Substitutions in an antibody Fv directed at a DUF1330 protein

The binder covers an alanine-rich helix and the neighboring strands of a DUF1330 domain-containing protein from Actinomycetes. This surface mixes small aliphatic side chains with glutamines, histidines and other aromatic rings. All structures and outcomes here are computed, so every statement about binding is a prediction from a modeled interface and not a measurement.

Target sequence: MPAYVIVNFDVLDEVAGAAYAVAAQQSILAYGGHHLIAGPVPEPAEGSWDSAGFAVIEFPDMVTIKTWYDSSEYRRARDIREGKARVSMLFVDGISPGGFSHQAQ

Starting Fv: VH: QVQLQQPGADLVRPGVSVKLSCKASGYDDFDFGLNWVKQRPGQGLEWIGMIGESGTLRRLSQKFKDKATLTVDKSSSTAYMQLSSPTSEDSAVYYCARFGAEDYLIDYWGQGTLVTVSA VL: DIVLTQSPASLTVSLGQRATISCRASKSVSFFGVSWLEWYQQKPGQPPKLLIYRGSGLSSGIPARFSGSGSRTDFTLTINPVEADDVATYYCQQDLYYPDTFGGGTKLEIK

Predicted structure:
Amino acid sequence: MPAYVIVNFDVLDEVAGAAYAVAAQQSILAYGGHHLIAGPVPEPAEGSWDSAGFAVIEFPDMVTIKTWYDSSEYRRARDIREGKARVSMLFVDGISPGGFSHQAQ
Amino acid sequence: QVQLQQPGADLVRPGVSVKLSCKASGYDDFDFGLNWVKQRPGQGLEWIGMIGESGTLRRLSQKFKDKATLTVDKSSSTAYMQLSSPTSEDSAVYYCARFGAEDYLIDYWGQGTLVTVSA
Amino acid sequence: DIVLTQSPASLTVSLGQRATISCRASKSVSFFGVSWLEWYQQKPGQPPKLLIYRGSGLSSGIPARFSGSGSRTDFTLTINPVEADDVATYYCQQDLYYPDTFGGGTKLEIK
Repeated sequence: MPAYVIVNFDVLDEVAGAAYAVAAQQSILAYGGHHLIAGPVPEPAEGSWDSAGFAVIEFPDMVTIKTWYDSSEYRRARDIREGKARVSMLFVDGISPGGFSHQAQ
Repeated sequence: QVQLQQPGADLVRPGVSVKLSCKASGYDDFDFGLNWVKQRPGQGLEWIGMIGESGTLRRLSQKFKDKATLTVDKSSSTAYMQLSSPTSEDSAVYYCARFGAEDYLIDYWGQGTLVTVSA
Repeated sequence: DIVLTQSPASLTVSLGQRATISCRASKSVSFFGVSWLEWYQQKPGQPPKLLIYRGSGLSSGIPARFSGSGSRTDFTLTINPVEADDVATYYCQQDLYYPDTFGGGTKLEIK
């Protein structure tokens, strides 16, 4: 069952943010992840939304997400953003969206 | 240093599956992914998929999910792509290419294998 | 899939002139100031060679007369000045979204 990382992101230092993005992408690819959403600020429909950045990343399963998060590759990326970005991150178990192709295995 | 070795050509009969090889040598470590790319004569490039040296990292584009099977023999550092039920549409050069270890850019390419499916 | 549309499909320039090749993405391939778009050069009978990474970075060993610019959905490869060795087909590639995709290519010729 695919699983998802959902990220709200506020970059405090643009140089560090770009460096984090590069290192994070490298770690994501190394663990079989890929972005479904990377970029535009979500348009709020109800309530308040105070983050400038939003991403959704798909991984093969929840175990892989946790392995990736604790990996040396992602720890290197996480060190880059320490004190340089505010991040809220959720790991969610799920099913691939309907109407989109996804190659399992 | 890093070398991706592919056979230069393979002549294939229609419907007879073929297994293309890509042997990594030197200091090559493709745990970050070895990519396969198709190029038909006079056409552009098309990403097929990727596989890591452990075999647990594997992605195929949807177009190729029933056409290509990616495998790896870790002991020999050799990646394979099997084309099932080849047709003339499968006649192409097939490249293997890897991510750089530090930048994950596809920056080192094999010389490609020309697959010709006889009519 | 992210569609990369290259224009023109082919162009012919004189030696010493500027060549400009466009790549438009169907969705932004930029994320926090990083553009996930590469440019490759391919000469007949050879594998592609990485020219430009992440929109504007010059790959090792590539002459400074190659440059990349643009962001989000609109990107440009510039060759200035064009030299005889530049006869090739040029491809853009995005590697932010799955699956990786390539543009249709732009063939450069010298008149």

Numbering runs sequentially along each chain and follows no antibody scheme. Binder residues are labeled heavy or light, and unlabeled residues belong to the target. Each mutant is made from, and compared with, the best design so far, initially the starting Fv.

The first mutant is heavy Phe32Leu/Arg58Ser/Tyr104Asn. The original phenylalanine rests on Ala30, the arginine grazes Gln105, and the tyrosine lies against Gln26 and Leu29. Predicted affinity falls. The new leucine only brushes Ala30, the serine grazes Pro60, and the asparagine has no stable partner. The binder shifts, bringing heavy Leu57 onto Tyr31 and heavy Arg59 into a salt bridge with Glu58, which apparently does not make up for two rings lost from the helix.

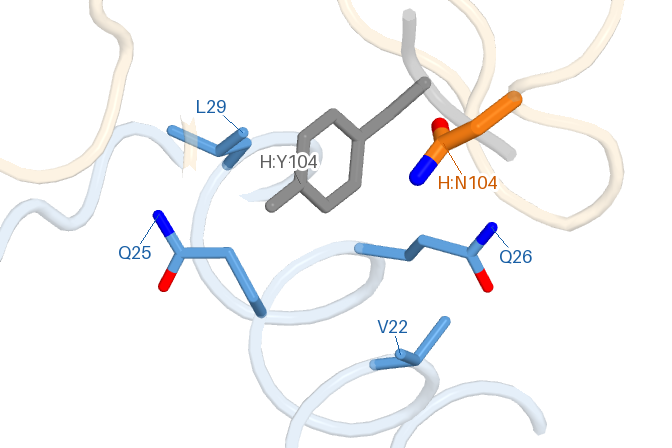
Heavy Tyr104Asn near Gln26 and Leu29, with the old side chain gray, the new one orange and target residues blue. Here and below, any dashes link polar atoms that lie close in one sampled model; the text goes by what most predictions agree on, which may be fewer bonds.

Heavy Phe99Ile comes next, with light Ser30Thr/Tyr97Phe. Heavy Phe99 has no lasting contact and light Ser30 skims Ala38, while light Tyr97 lies along His35 through Ala38 and hydrogen-bonds to the Ala38 backbone. The mutant underperforms in silico and cannot be placed reliably on the target. Loss of the tyrosine hydroxyl is a plausible cause, though it is not tested alone.

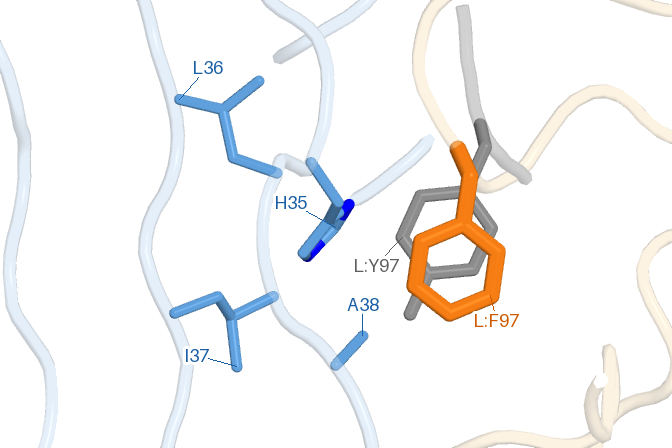
Light Tyr97Phe beside His35, Leu36, Ile37 and Ala38.

Heavy Arg59Lys/Tyr104Asn is combined with light Leu96Tyr. Heavy Arg59 hydrogen-bonds to His34 and the Gly32 backbone, heavy Tyr104 covers Gln26 and Leu29, and light Leu96 sits against His35 and Ala38. Predicted binding is greatly reduced, and no dependable arrangement emerges. A tyrosine may crowd the leucine's site, compounding the loss of the heavy-chain ring.

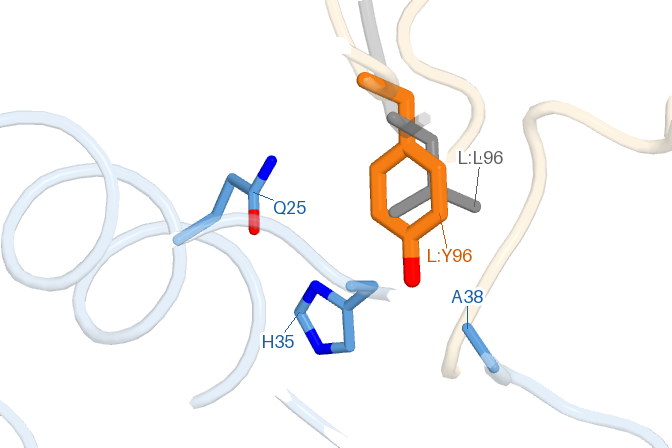
Light Leu96Tyr with Gln25, His35 and Ala38.

Light Phe32Asn/Trp36Tyr/Tyr97Met exchanges three aromatic residues. The phenylalanine touches Phe9 and Val11, the tryptophan spans Ala21, Val22 and Gln25, and the tyrosine follows the His35 strand. The set is computed to be strongly unfavorable. Its contacts are uncertain, but asparagine is probably a poor partner for a nonpolar patch, and methionine offers neither ring nor hydroxyl.

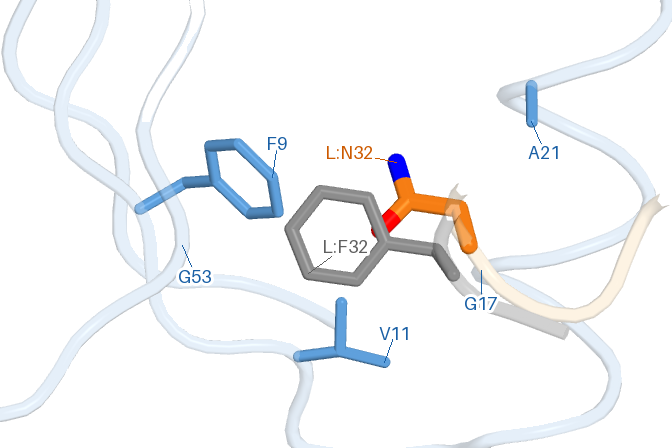
Light Phe32Asn near Phe9, Val11 and Ala21.

In heavy Leu57Trp/Phe99Arg, the outgoing leucine lightly touches Leu29 through Gly32, and the phenylalanine has no steady partner. Predicted binding is essentially unchanged, and neither substitution is kept. The tryptophan settles on Tyr31, Gly32 and Pro60, the arginine reaches Leu29, and polar links form elsewhere to Glu58 and His35. Other binder residues lose contacts with Gln26, Ala21 and Ile37, so gains and losses may cancel.

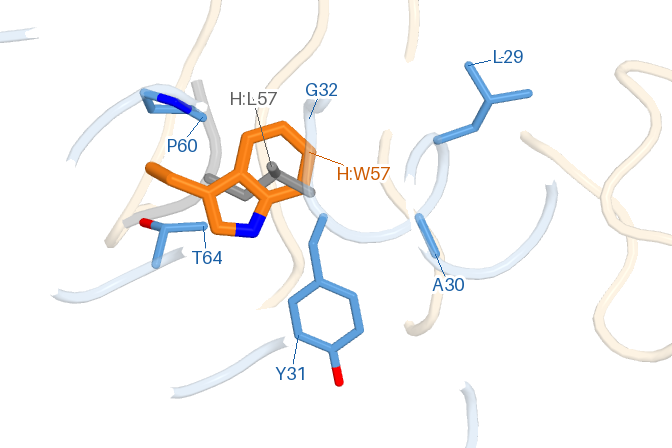
Heavy Leu57Trp near Tyr31, Gly32 and Pro60, with the old binder laid onto the new pose.

Heavy Glu102Lys/Asp103Glu accompanies light Leu96Val. Both original acidic residues hydrogen-bond to Gln26 through their backbones, and the leucine contacts His35 and Ala38. Predicted affinity falls sharply, leaving no trustworthy complex to inspect. The charge reversal could disturb the heavy-chain loop, and valine may be too short to reach the strand.

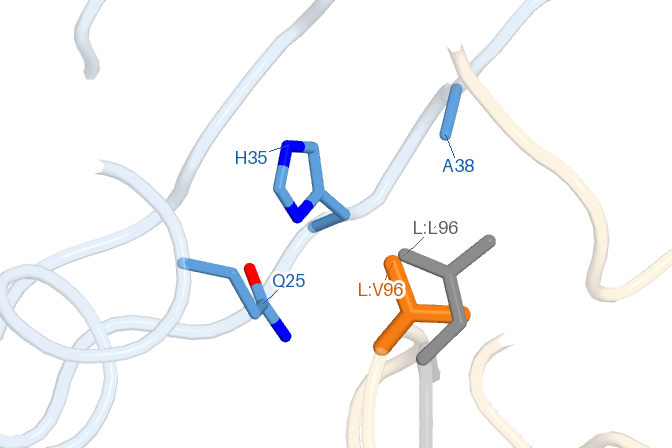
Light Leu96Val with Gln25, His35 and Ala38.

Heavy Arg59Ser with light Leu96His/Tyr98Ser alters neighboring contacts: the arginine's with Gly32 and His34, the leucine's with His35 and Ala38, and the tyrosine's with His34. This mutant underperforms badly in silico, and its placement is unresolved. A polar histidine may suit the leucine's site poorly, although the three effects cannot be separated here.

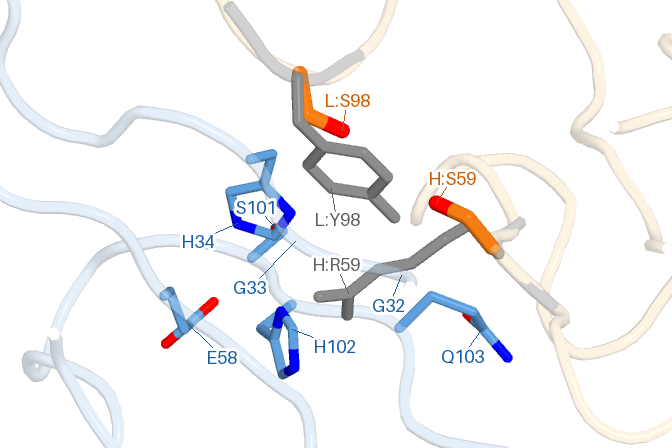
Heavy Arg59Ser and light Tyr98Ser near Gly32 and His34, with the mutant laid onto the earlier design's pose.

Heavy Arg59Tyr is paired with light Phe32Arg/Tyr97Asn. The replaced residues meet, respectively, Gly32 and His34, Phe9 and Val11, and the His35 strand. Predicted binding is much reduced. No reliable geometry results, but a charge beside nonpolar residues and the removal of a ring from the strand are both likely costs.

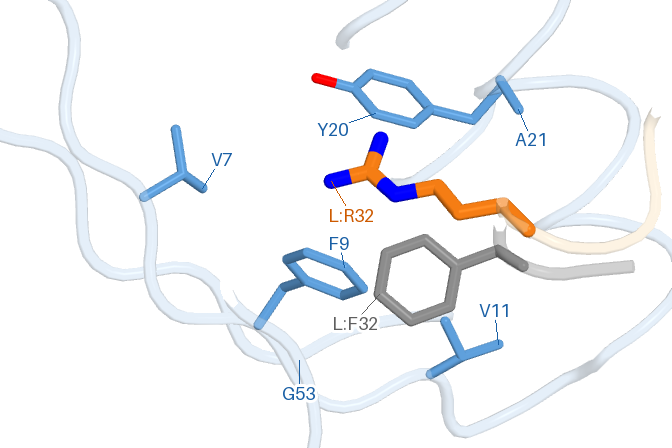
Light Phe32Arg among Phe9, Val11, Tyr20 and Ala21.

Another mutant joins heavy Arg59Asn to light Asp95Tyr/Leu96Glu. The arginine bonds to Gly32 and His34, the aspartate's backbone bonds to Gln25, and the leucine leans on His35 and Ala38. The combination is computed to be highly unfavorable and yields no clear binding mode. Burying a glutamate where leucine sat is one possible penalty.

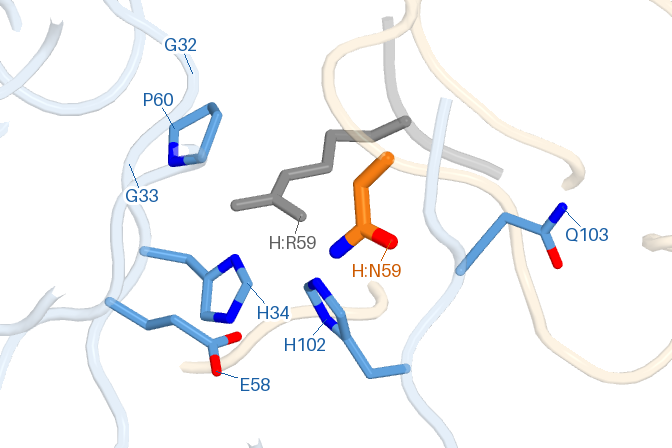
Heavy Arg59Asn near Gly32, His34 and Glu58, with the mutant laid onto the earlier design's pose.

Heavy Tyr104Thr with light Phe32Tyr/Tyr98Phe replaces the ring on Gln26 and Leu29, adds a hydroxyl to the ring on Phe9 and Val11, and removes one from the ring on His34. Predicted affinity falls steeply, and the new contacts cannot be assigned. Threonine probably covers less of the helix, while the added hydroxyl may lack a partner.

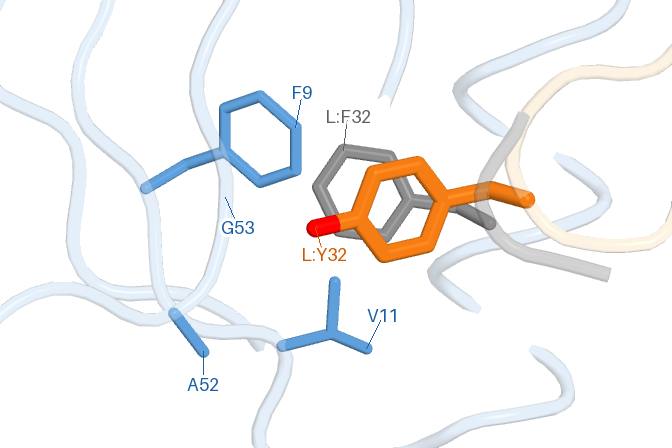
Light Phe32Tyr beside Phe9 and Val11.

Heavy Asp103Ile is made together with light Phe32Thr/Arg54Phe. Beforehand, the aspartate's backbone bonds to Gln26, the phenylalanine meets Phe9 and Val11, and the arginine rests on Val22. The result is a large reduction in predicted binding, with no settled orientation. Among several possible causes, threonine may be too small and polar for the Phe9 patch.

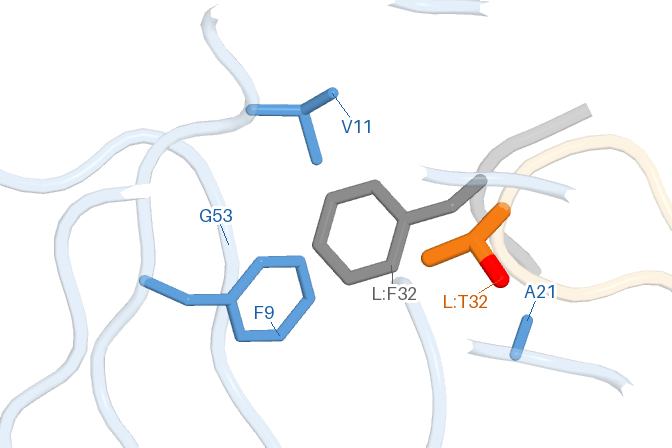
Light Phe32Thr near Phe9, Val11 and Ala21.

Heavy Arg59Gly with light Phe32Leu/Tyr98Ser changes the arginine on Gly32 and His34, the phenylalanine on Phe9 and Val11, and the tyrosine on His34. Predicted affinity rises, and all three substitutions are carried forward. The leucine keeps Phe9 and trades Val11 for Tyr20 and Ala21, suggesting that a branched nonpolar side chain fits between strand and helix. The serine still touches His34. The glycine makes no stable contact, but neighboring heavy Arg58 now rests on Ala30 and bonds to its backbone. No single substitution can claim the gain, though heavy Arg59 and light Tyr98 are evidently replaceable in this setting.

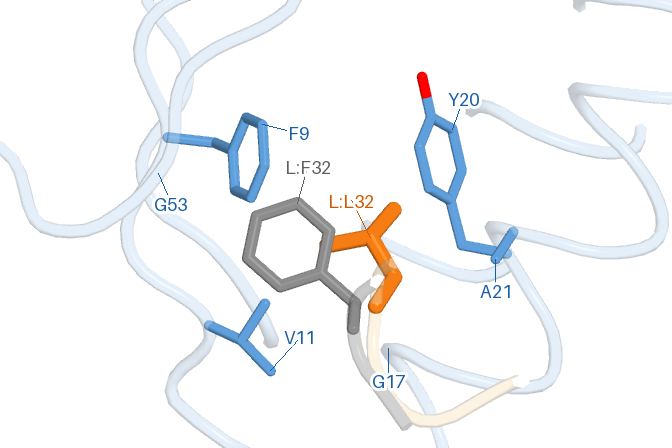
Light Phe32Leu with Phe9, Val11, Tyr20 and Ala21.

On this background, light Phe31Trp/Trp36Phe enlarges one ring and shrinks another. The old phenylalanine contacts Phe9, His35, Ala38, Gly39 and Ala55, and the old tryptophan covers Ala21, Val22 and Gln25. The pair outperforms the best design so far in silico and is retained. Light Trp31 holds His35 and Ala38 while reaching Tyr20, Ala21 and Ala24 on the helix. Light Phe36 keeps Ala21 and Gln25, and light Val34 gains Ala21. The larger ring seems to bridge helix and strand, perhaps using room freed by the smaller one.

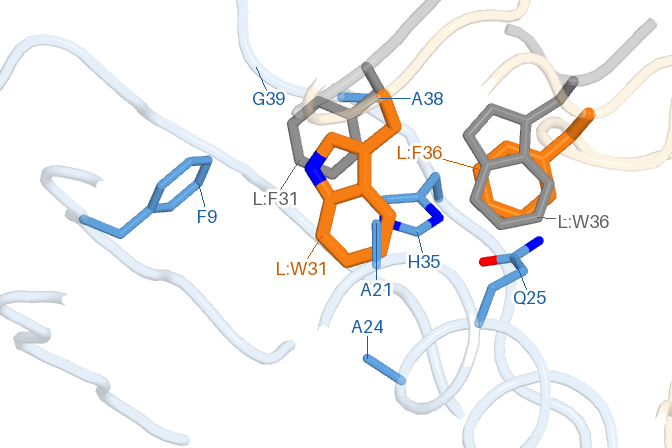
Light Phe31Trp/Trp36Phe against Ala21, Ala24, Gln25, His35 and Ala38.

Heavy Glu102Tyr and light Trp31His replace a glutamate that now only skims Gln26 and the tryptophan spanning helix and strand. Predicted binding is reduced, so both are dropped. The tyrosine merely brushes Gln26 and Arg76, and the histidine retains only Ala38. Although light Asp95 picks up Leu29, the smaller, more polar ring probably gives up too much contact.

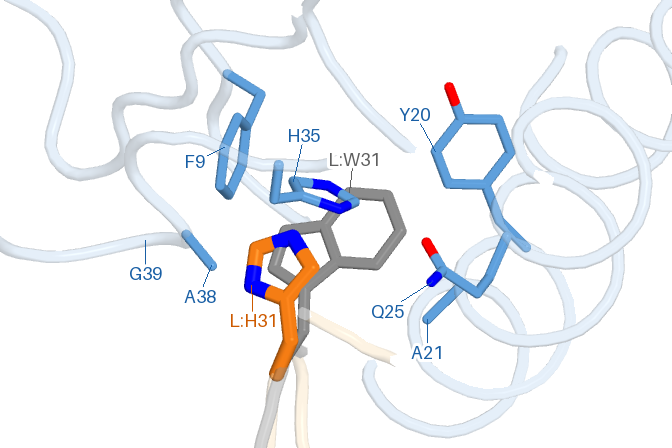
Light Trp31His near Tyr20, Ala21, His35 and Ala38.

Heavy Ala101Leu is introduced with light Val34Ala/Asp100Phe. Of the outgoing residues, only the valine has steady contacts, with Ala18, Ala21 and Val22. The set is computed to be favorable and becomes the best design so far. Heavy Leu101 bonds through its backbone to Gln26, light Phe100 covers Leu29, and light Ala34 keeps just Ala18. Light Leu32 also gains a backbone-to-backbone hydrogen bond with Ala18, and light Phe36 reaches Val22. A nonpolar partner for Leu29 and a closer approach allowed by alanine may both contribute.

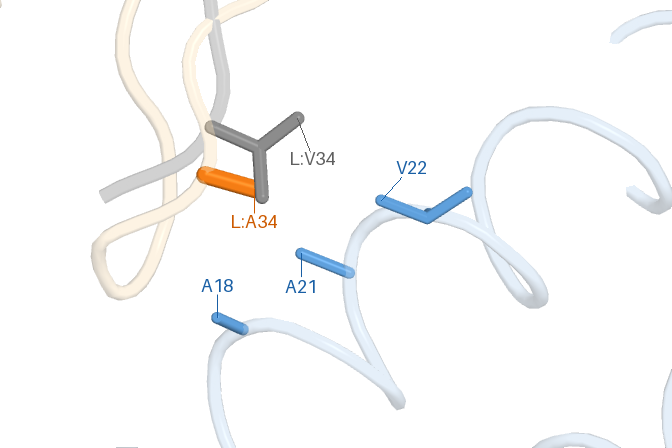
Light Val34Ala beside Ala18, Ala21 and Val22.

Heavy Leu57Tyr/Gly59Arg comes with light Ser59His. The leucine by now touches Gln105 and bonds to it through its backbone, whereas the glycine and serine lack stable partners. Predicted affinity stays about level, and the substitutions are not adopted. The tyrosine lies on Tyr31 and Gly32 and bonds to the Leu29 backbone. The restored arginine bonds to Gly32 and His34 and forms a salt bridge with Glu58, while the histidine remains unengaged. Heavy Arg58 releases Ala30, so the loop appears to exchange one set of contacts for another of similar worth.

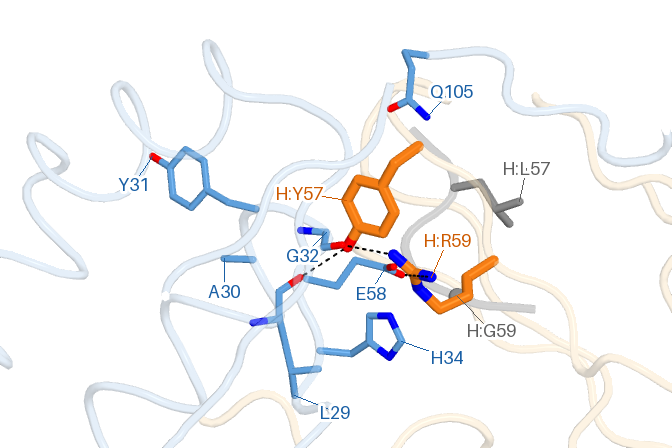
Heavy Leu57Tyr/Gly59Arg with Leu29, Tyr31, Gly32, His34, Glu58 and Gln105.

Light Phe36Tyr/Arg54Ser/Phe100Tyr alters the ring on Ala21, Val22 and Gln25, the arginine on Val22, and the ring on Leu29. Predicted affinity falls by a wide margin, and the mutant is set aside. Light Tyr36 bonds to the Ala21 backbone but loses Val22, which the serine hardly reaches, and light Tyr100 stays on Leu29. The binder shifts, and light Trp31 loses Tyr20, Ala21 and Ala24. That separation from the helix likely outweighs the new hydrogen bond.

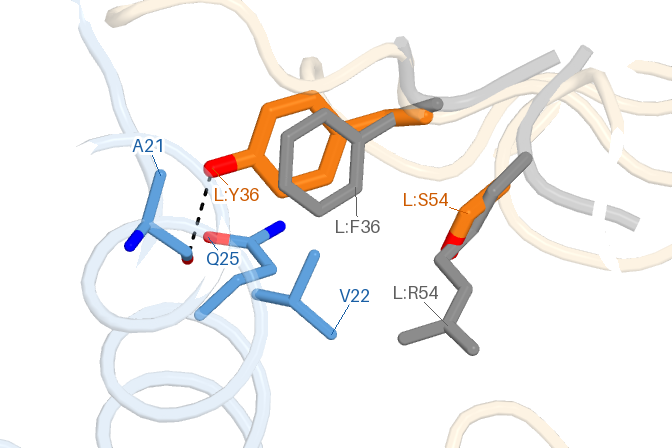
Light Phe36Tyr/Arg54Ser near Ala21, Val22 and Gln25.

The best design overall carries heavy Arg59Gly/Ala101Leu and light Phe31Trp/Phe32Leu/Val34Ala/Trp36Phe/Tyr98Ser/Asp100Phe. It far outperforms the starting Fv in silico, and its interface is modeled with confidence.

Final Fv: VH: QVQLQQPGADLVRPGVSVKLSCKASGYDDFDFGLNWVKQRPGQGLEWIGMIGESGTLRGLSQKFKDKATLTVDKSSSTAYMQLSSPTSEDSAVYYCARFGLEDYLIDYWGQGTLVTVSA VL: DIVLTQSPASLTVSLGQRATISCRASKSVSWLGASFLEWYQQKPGQPPKLLIYRGSGLSSGIPARFSGSGSRTDFTLTINPVEADDVATYYCQQDLYSPFTFGGGTKLEIK

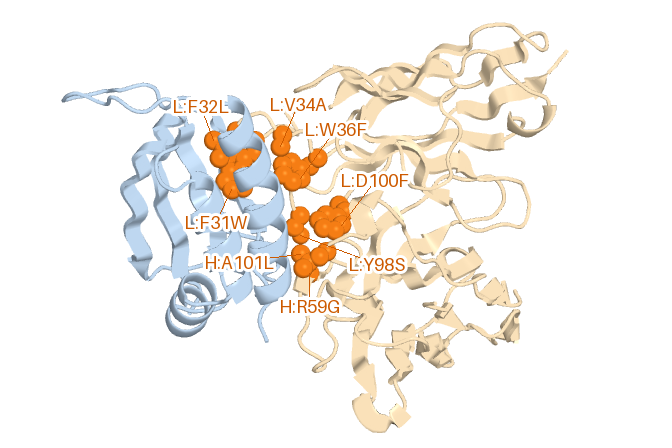
The whole final complex, with the target pale blue, the binder pale orange and side chains that differ from the start as orange spheres.

The predictions favor a largely nonpolar light-chain surface spanning the target's helix and strands. Light 31 suits a large ring that reaches from Tyr20 and Ala24 to His35 and Ala38, and light 32 suits leucine against Phe9, Tyr20 and Ala21. Along the helix, the favored set is a small light Ala34, phenylalanines at light 36 and 100, light Arg54 on Val22 and heavy Tyr104 on Gln26, supported by backbone hydrogen bonds to Gln25 and Gln26. Light Leu96 and light Tyr97 hold the His35 strand, and every mutant that alters either has lower predicted affinity.

The predictions argue against polar or charged replacements at light 32 and 96, a small polar ring at light 31, removal of the ring at heavy 104, and hydrogen bonds gained at the expense of helix packing. Extra contacts from heavy 57 and 59 around Gly32 bring no clear computed benefit. Because every mutant combines substitutions, these preferences are inferred from groups and remain untested one residue at a time.